Interviewer: The target is a bacterial 4Fe-4S binding domain-containing protein: MGDIYKELATHLDNLPGGFPETASGVELRILKRLFSPEEALVATKLTMKPEPVDAFARRTGDNREELGETLESMAGKGLIFRTYKDGIVMYSAAMFVIGIWEYHVHDLDADLVNDVNEYLPHLAREVWDKVETKQLRVVPVSASVAPETAIASYEDAEQLIRAQSKITVQPCICRKEHEVVGKPCQYPLEVCFSFGGAAYYYEQNNIGRSIDVEEALKILETGREAGLIIQPGNAQKSANICMCCSCCCQVLKNIKVLEKPAEEVHSNYFAVVDDDECVACGDCEERCHMDAIIVDDHAEINLDRCIGCGVCVPACPTSAIQLRAKPQENTYVPPKLTYQTYLRMAKERGKLAAKPATRQTE

The starting design is a 78-residue minibinder: QDTFRELYDSEGDFWELLDRLEQIIEKLEEQGNPEQVEELIDALALFFDGDDDDDDENAYEAFFKFLDRLFSAFLRRQ

Structure prediction before any mutation:
Amino acid sequence: MGDIYKELATHLDNLPGGFPETASGVELRILKRLFSPEEALVATKLTMKPEPVDAFARRTGDNREELGETLESMAGKGLIFRTYKDGIVMYSAAMFVIGIWEYHVHDLDADLVNDVNEYLPHLAREVWDKVETKQLRVVPVSASVAPETAIASYEDAEQLIRAQSKITVQPCICRKEHEVVGKPCQYPLEVCFSFGGAAYYYEQNNIGRSIDVEEALKILETGREAGLIIQPGNAQKSANICMCCSCCCQVLKNIKVLEKPAEEVHSNYFAVVDDDECVACGDCEERCHMDAIIVDDHAEINLDRCIGCGVCVPACPTSAIQLRAKPQENTYVPPKLTYQTYLRMAKERGKLAAKPATRQTE
Amino acid sequence: QDTFRELYDSEGDFWELLDRLEQIIEKLEEQGNPEQVEELIDALALFFDGDDDDDDENAYEAFFKFLDRLFSAFLRRQ
């Protein structure tokens, strides 16, 4: 049991989202802020497979009643995930991002935020930039797509929302953490959506509030009017939608500094300019999060930087910009379900053989 | 030889189990069985991404019985 936080860090790194070690040990400081040593030990024994307490206790040899109390306390604190099946509570491991970090949106302080902001560039370099399959994707503002272009239902945020029976909304973790360290931005906070089992978890833990489809669509429109980029989970049946700005979003900030951010996102659209209609006002350039637009005699789109979000289109006073679909041979089709996304990431990271800790048999 | 339930309940490789599910989905798509693929996907979505707000009794058991049938059919063809 020498260094339980190193064991926990290895456990989290074996999950699809990763948690690679640093030379400084900042990732261990983060874990010590979030987990007691007892909680860290329990967390190392979980997998992403949902399990009832009886099954978990049987395979670890722990006392069922004590374990059940610990698991529920940890789930309520945002350290592990919880669902219900046939009225039976199930527990599973949560990734650090997206997961444990986001579950703490109401429990941030400057020390935690500073450590996480020191760590996330390393996580991005060692995991996010190296996997082909991302946790999020970029879908267009639907009205920005050329009128005769069909939009798949899973690329339409309104249709994603209308398909849901359970929705929560909560503050964006990225904008909230910037607010905590005195760097707020003008974008709305309460625009992060969760769906299905994630939404029940968020509601039960008082992370998000339950809303109906009508309110969710109003919040979506508020975020679109503000100029936020729409990032659903990378599955056709998405578990969430993030609405992101490039000044706060850890994903967008990471790719924005790259030469070719378009290569690091799943997106099926790009902006085109009608040179004859453009009046070179520069409104689209100011609105673009990725610095993909340079205005001289007319707007010019750098396709290596354009991520197909469509935020620039409503800003054009002459309607000179619209989104076009990429050719079908270049079209990305997300997995149908989130677990398939996680399976692809685990394969790409070589983690299929990783196993949870088991109880010591002494 | 082993059922899906037995593999799911084992202390073994959860990711290997999911990889086998992916192979089954791929084979069903190759065979032109879109109705079975849709049914399987809906069942998996409910199991992994849903929550127990349904009045369905034994949905957990019915889910495993469905998957055991499908998993056994896949194994017979190897």
């Amino acid at each position: 049991m020498g260094d339980i936080y190193k064991e926990l860090a290895t456990h989290l790194d074996n999950l699809p989202g990763g948690f690679p070690e640093t030379a400084s040990g900042v990732e261990l400081r983060i874990l010590k802020r979030l987990f007691s040593p007892e909680e860290a030990l329990v967390a190392t024994k979980l997998t992403m497979k949902p399990e009832p307490v009886d099954a978990f206790a049987r395979r670890t040899g722990d006392n069922r009643e004590e374990l059940g109390e610990t698991l529920e306390s940890m789930a309520g604190k945002g350290l592990i995930f919880r669902t219900y099946k046939d009225g039976i509570v199930m527990y599973s491991a949560a990734m650090f991002v997206i997961g444990i970090w986001e579950y703490h949106v109401h429990d941030l302080d400057a020390d935690l935020v500073n450590d996480v902001n020191e760590y996330l560039p390393h996580l991005a370099r060692e995991v996010w930039d190296k996997v082909e399959t991302k946790q999020l994707r970029v879908v267009p503002v639907s009205a920005s797509v050329a009128p005769e272009t069909a939009i798949a239902s899973y690329e339409d945020a309104e249709q994603l929302i209308r398909a849901q029976s359970k929705i929560t909304v909560q503050p964006c973790i990225c904008r909230k953490e910037h607010e905590v360290v005195g760097k707020p931005c003008q974008y709305p906070l309460e625009v992060c959506f969760s769906f299905g089992g994630a939404a029940y978890y968020y509601e039960q833990n008082n992370i998000g509030r339950s809303i109906d489809v009508e309110e969710a669509l109003k919040i979506l429109e508020t975020g679109r009017e503000a100029g936020l980029i729409i990032q659903p989970g990378n599955a056709q049946k998405s578990a969430n939608i993030c609405m992101c700005c490039s000044c706060c979003c850890q994903v967008l900030k990471n790719i924005k500094v790259l030469e070719k951010p378009a290569e690091e996102v799943h997106s099926n659209y790009f902006a085109v300019v009608d040179d004859d209609e453009c009046v070179a006002c520069g409104d689209c350039e100011e609105r673009c999060h990725m610095d993909a637009i340079i205005v001289d005699d007319h707007a010019e789109i750098n396709l290596d930087r354009c991520i197909g979000c469509g935020v620039c289109v409503p800003a054009c006073p002459t309607s000179a910009i619209q989104l076009r679909a990429k050719p079908q041979e270049n079209t990305y089709v997300p997995p149908k379900l989130t677990y398939q996304t996680y399976l692809r990431m685990a394969k790409e990271r070589g983690k299929l053989a990783a196993k949870p800790a088991t109880r010591q048999t002494e | 030889q082993d059922t899906f339930r037995e593999l799911y309940d084992s202390e073994g490789d959860f990711w290997e189990l999911l990889d086998r599910l992916e192979q089954i989905i791929e084979k069903l798509e190759e065979q032109g069985n879109p109705e079975q693929v849709e049914e399987l996907i809906d069942a998996l979505a409910l199991f992994f991404d849903g929550d127990d707000d349904d009045d369905d009794e034994n949905a957990y058991e019915a889910f495993f019985k469905f998957l055991d049938r499908l998993f056994s059919a896949f194994l017979r063809r190897q």

How does it sit?

Designer: Its second and third helices lie against the target around Leu337, Tyr339 and Leu343. Its first helix meets target Lys49, while an acidic loop and the fourth helix reach target Tyr84, Lys85 and Asp86. These structures and every verdict on binding come from computed models of the interface, not from measurement.

Interviewer: What does L18W+A45F do to the binder?

Designer: Leu18, in the second helix, rests on target Tyr339 and Leu343, and Ala45, in the third, on target Leu337. The result is a large predicted loss, with no reliable placement of the binder. There may be too little room for the added rings.

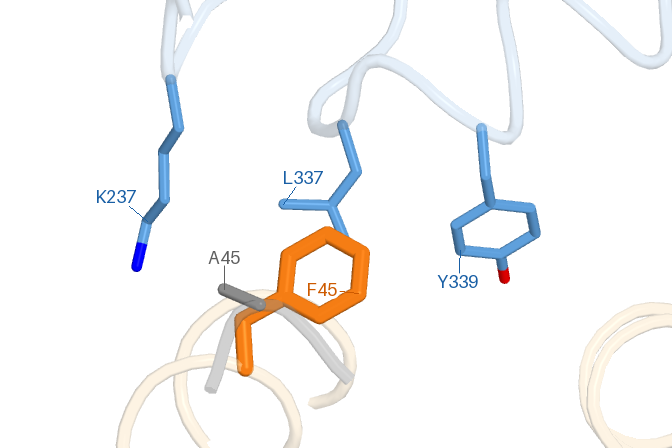
A45F beside target Lys237, Leu337 and Tyr339, with the old side chain gray, the new one orange and target residues blue. Dashes in these pictures mark polar contacts in a single prediction; the discussion ignores those that don't recur across predictions.

Interviewer: And E29F+A45R+F47M?

Designer: Besides Ala45, this replaces Glu29, which grazes target Lys336, and Phe47, whose backbone hydrogen-bonds to target Lys85. It ranks far lower, and its position is uncertain. Arginine may be unwelcome near the target's positive Lys237, though the changes can't be separated.

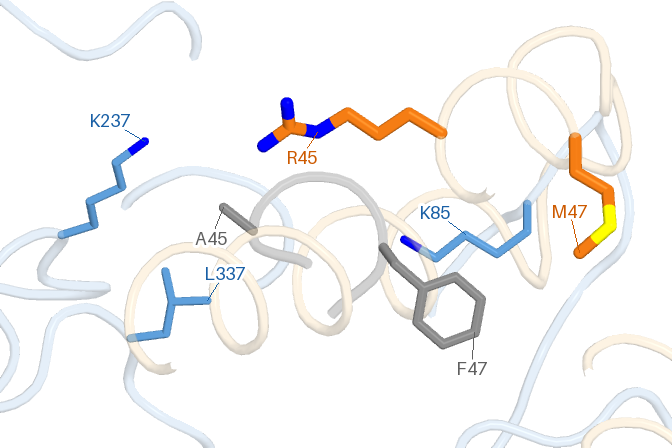
A45R and F47M with target Lys85, Lys237 and Leu337.

Interviewer: How does E11P+E22V fare?

Designer: Loop residue Glu11 touches target Arg59. Glu22, in the second helix, hydrogen-bonds to target Gln340 and leans on Leu343. The modelled interaction gets weaker. Both replacements keep those neighbours, but valine cannot form the hydrogen bond, which is a plausible cost.

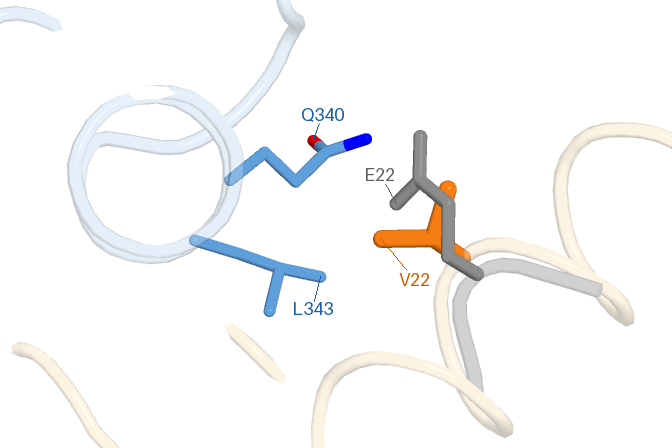
E22V with target Gln340 and Leu343.

Interviewer: What about D42S+D49M+N58P?

Designer: In the third helix, Asp42 forms a salt bridge with target Lys237, and Asp49 bonds backbone to backbone with target Gly197. Asn58 brushes target Asp86. This step ranks lower. Met49 keeps the backbone bond, but Ser42 loses the bridge and binder Asp51 leaves target Tyr84. Either loss could contribute.

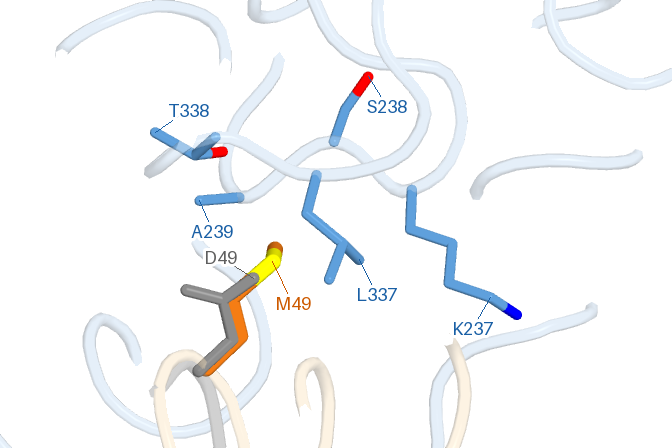
D49M near target Lys237, Leu337 and Thr338.

Interviewer: What happens with E22W+F47V?

Designer: Glu22 bonds to target Gln340, and Phe47's backbone to target Lys85. The variant is predicted to bind far more weakly, with no dependable pose. Tryptophan may fit poorly in glutamate's place, and valine may unsettle the third helix.

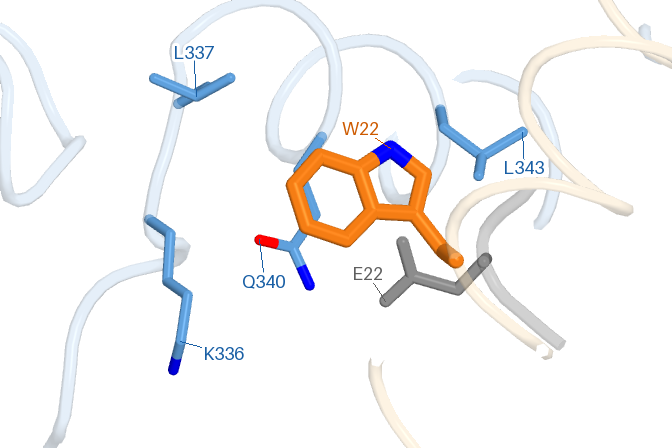
E22W among target Lys336, Leu337, Gln340 and Leu343.

Interviewer: And L21K+I41M+L46V?

Designer: Leu21 just reaches target Tyr339, Ile41 lies against target Lys336 and Leu337, and Leu46's backbone bonds to target Lys85. This ranks far below the starting design, which is still the current lead. The new contacts are unclear, but lysine may put charge where the helices need nonpolar packing.

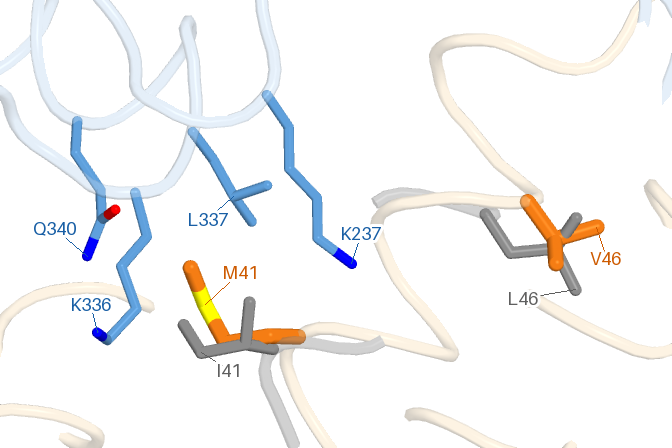
I41M and L46V with target Lys237, Lys336, Leu337 and Gln340.

Interviewer: What comes of Y8W+D9N+D19Q?

Designer: In the first helix, Tyr8 contacts target Lys49 and bonds to the backbone of target Pro50, while Asp9 skims that lysine. Asp19, in the second, forms a salt bridge with target Lys347. Together they give a predicted gain and become the current lead.

Trp8 still holds target Lys49, Asn9 has no steady partner, and Gln19 trades the bridge for contact with target Leu343. A broader ring along the lysine's hydrocarbon stem may help, but no single change can claim the credit.

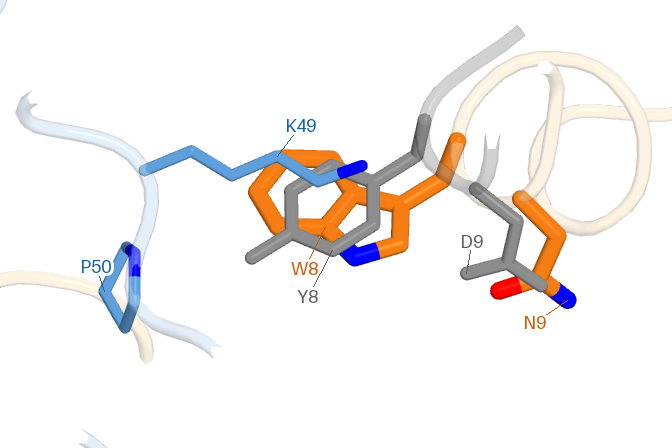
Y8W and D9N beside target Lys49 and Pro50.

Interviewer: How about E22K+D49N?

Designer: Glu22 now hydrogen-bonds to both Tyr339 and Gln340 on the target, and Asp49's backbone still meets target Gly197. The modelled interaction gets much weaker, leaving no trustworthy pose. Lysine's side chain cannot accept hydrogen bonds as glutamate's does, which may matter here.

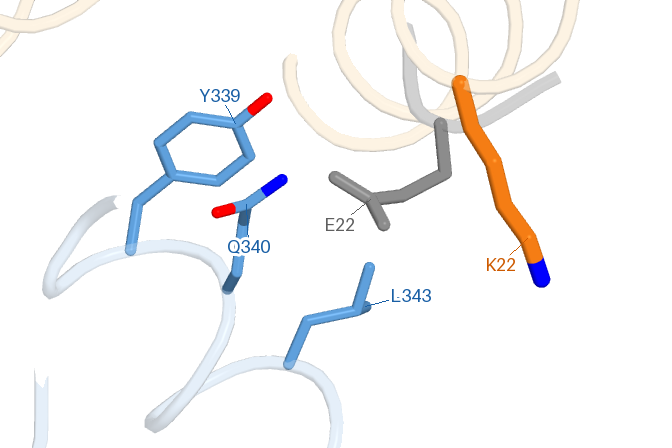
E22K with target Tyr339, Gln340 and Leu343.

Interviewer: And F14N+E22Y+A45R?

Designer: Phe14 covers target Met48 and Lys49, Glu22 makes those same bonds, and Ala45 lightly touches target Lys237 and Leu337. The predicted loss is large and the placement doubtful. Giving up a nonpolar contact and the glutamate together probably loosens the second helix's hold.

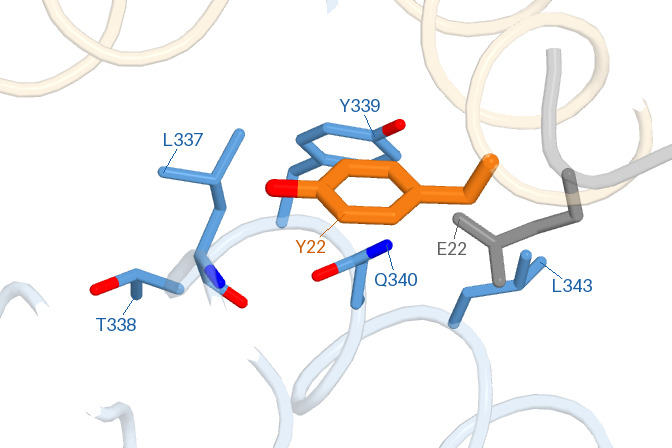
E22Y near target Tyr339, Gln340 and Leu343.

Interviewer: What does D13W+E22H do?

Designer: Loop residue Asp13 pairs with target Lys355, and Glu22 with target Tyr339 and Gln340. This step ranks far lower, with no clear pose. Both acids give way to rings, which likely cannot replace their polar contacts.

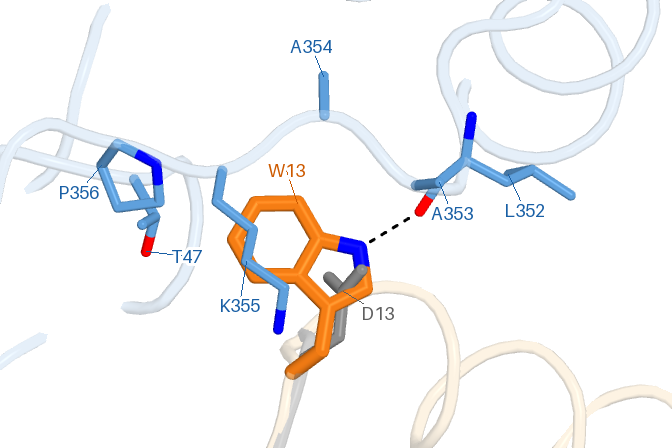
D13W near target Thr47, Leu352 and Lys355.

Interviewer: What about E16L+D52P?

Designer: Glu16, in the second helix, has no steady target partner. Asp52, in the acidic loop, lies against target Tyr84 and Lys85. The variant is predicted to bind more tightly and becomes the current lead.

Pro52 sits against target Tyr84 and Tyr200. Binder Asp51 shifts to target Lys166 and Gly196, and binder Asp53 reaches target Tyr200. Proline suits aromatic neighbours and may stiffen the loop, though Leu16 could also contribute.

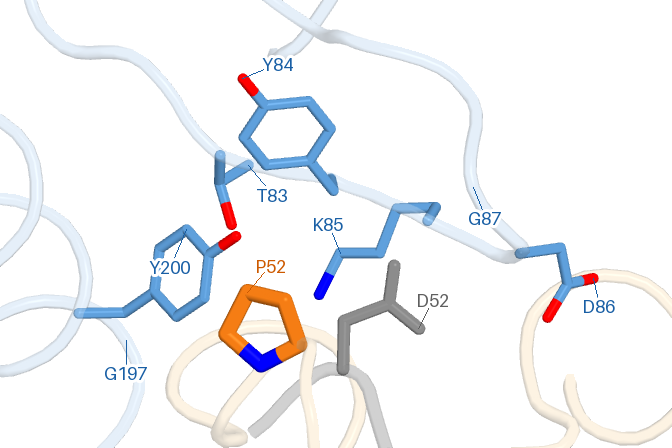
D52P with target Tyr84, Lys85 and Tyr200.

Interviewer: And L44M+P52Y?

Designer: Leu44, in the third helix, touches target Leu337 and Tyr339, while Pro52 meets target Tyr84 and Tyr200. It is a predicted loss. Both replacements keep their partners, but binder Asp51 leaves target Lys166, perhaps because the loop loses proline's constraint.

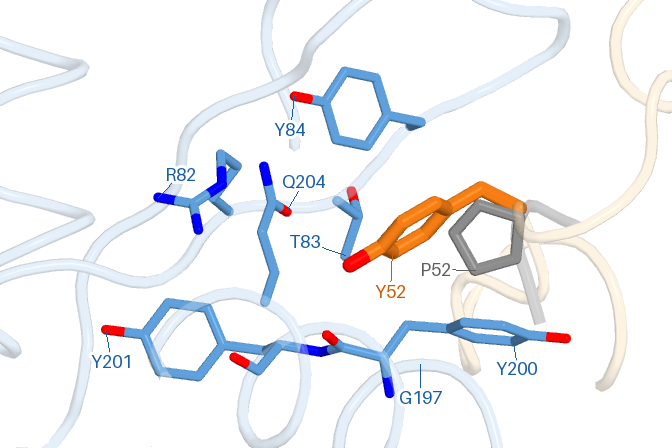
P52Y near target Tyr84, Tyr200 and Tyr201.

Interviewer: How does D49E+D51G+E57L compare?

Designer: Asp49 bonds to target Gly197, Asp51 rests on target Lys166 and Gly196, and Glu57 grazes target Asp86. It ranks lower. Glu49 adds hydrogen bonds to target Thr338, but Gly51 makes little contact, and binder Gly50 loses its backbone bond to target Gly197. A looser loop may outweigh the added bonds.

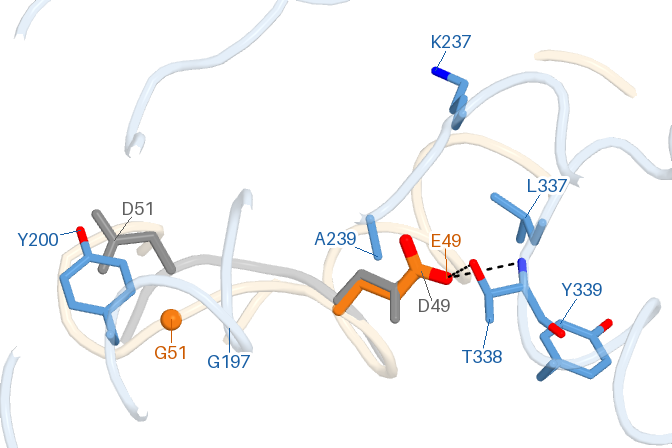
D49E and D51G with target Gly197, Tyr200 and Thr338.

Interviewer: What of L18I+L21F+D54N?

Designer: Leu18 contacts target Tyr339 and Leu343, Leu21 skims that tyrosine, and Asp54 brushes target Ser165. The modelled interaction gets far weaker. Ile18 keeps its neighbours, but Phe21 and Asn54 find no steady partner. Target Tyr339 loses its bond to binder Glu22 and its contact with binder Leu44, suggesting that the new shapes disturb the fit around it.

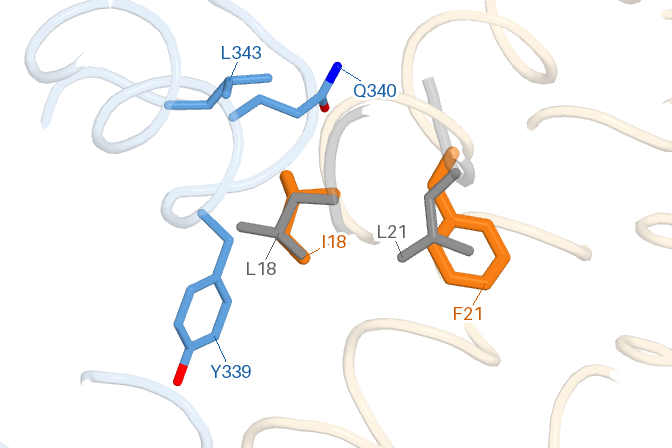
L18I and L21F with target Tyr339, Gln340 and Leu343.

Interviewer: And L21A+L44A?

Designer: Leu21 is at the edge of target Tyr339, and Leu44 lies on that ring and target Leu337. This variant is predicted to bind much more weakly and cannot be placed reliably. Trimming both may hollow out the packing around the tyrosine.

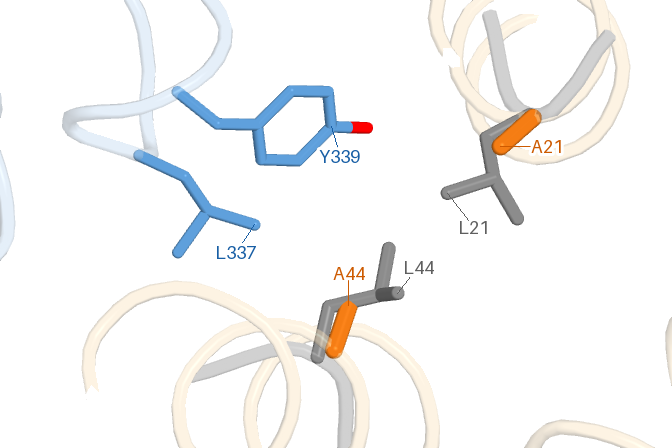
L44A and L21A beside target Leu337 and Tyr339.

Interviewer: What happens with L18A+E57G?

Designer: Leu18 rests on target Tyr339 and Leu343, and loop residue Glu57 just reaches target Asp86. This ranks higher and becomes the current lead. Ala18 keeps both partners, and binder Leu21 now settles against target Tyr339. Binder Leu46 and Asp55 gain hydrogen bonds to target Lys85 and Asp86, respectively. Alanine may let the helix sit closer, while glycine may let the loop adjust.

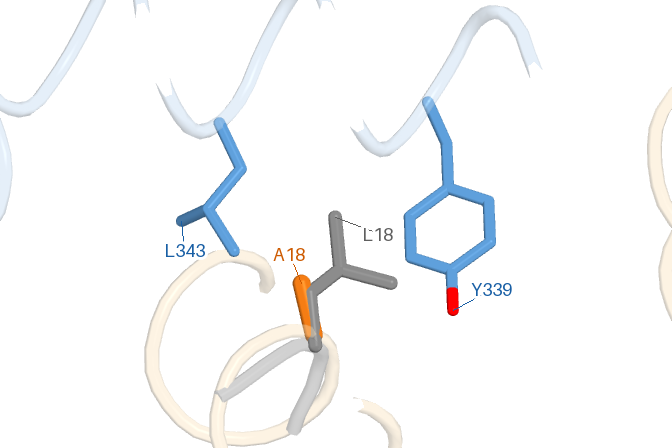
L18A with target Tyr339 and Leu343.

Interviewer: Which design is best overall?

Designer: That one, carrying Y8W+D9N+E16L+L18A+D19Q+D52P+E57G. It ranks far higher than the start, with a confidently predicted interface. Its sequence is: QDTFRELWNSEGDFWLLAQRLEQIIEKLEEQGNPEQVEELIDALALFFDGDPDDDDGNAYEAFFKFLDRLFSAFLRRQ

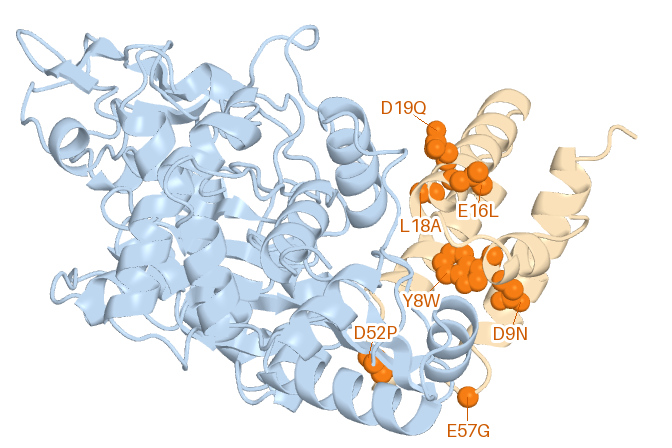
The whole final complex, with the target pale blue, the binder pale orange and side chains that differ from the start as orange spheres.

Interviewer: So what does this target want from a binder?

Designer: The predictions favor a close nonpolar fit around target Leu337, Tyr339 and Leu343. The binder supplies a small Ala18 alongside the larger Leu21, Ile41, Leu44 and Phe48, with Glu22 for hydrogen bonds and Asp42 for a salt bridge. Its aromatic Trp8, Phe14 and Trp15 cover the region around target Met48 and Lys49. They also favor binder Pro52 against target Tyr84 and Tyr200, with nearby backbone bonds to target Gly197, Lys85 and Asp86.

They argue against replacing binder Glu22 or Leu44, putting bulk at position 45, or swapping Leu21 for lysine, phenylalanine or alanine. Every step combines changes, so these preferences at individual positions remain inferences.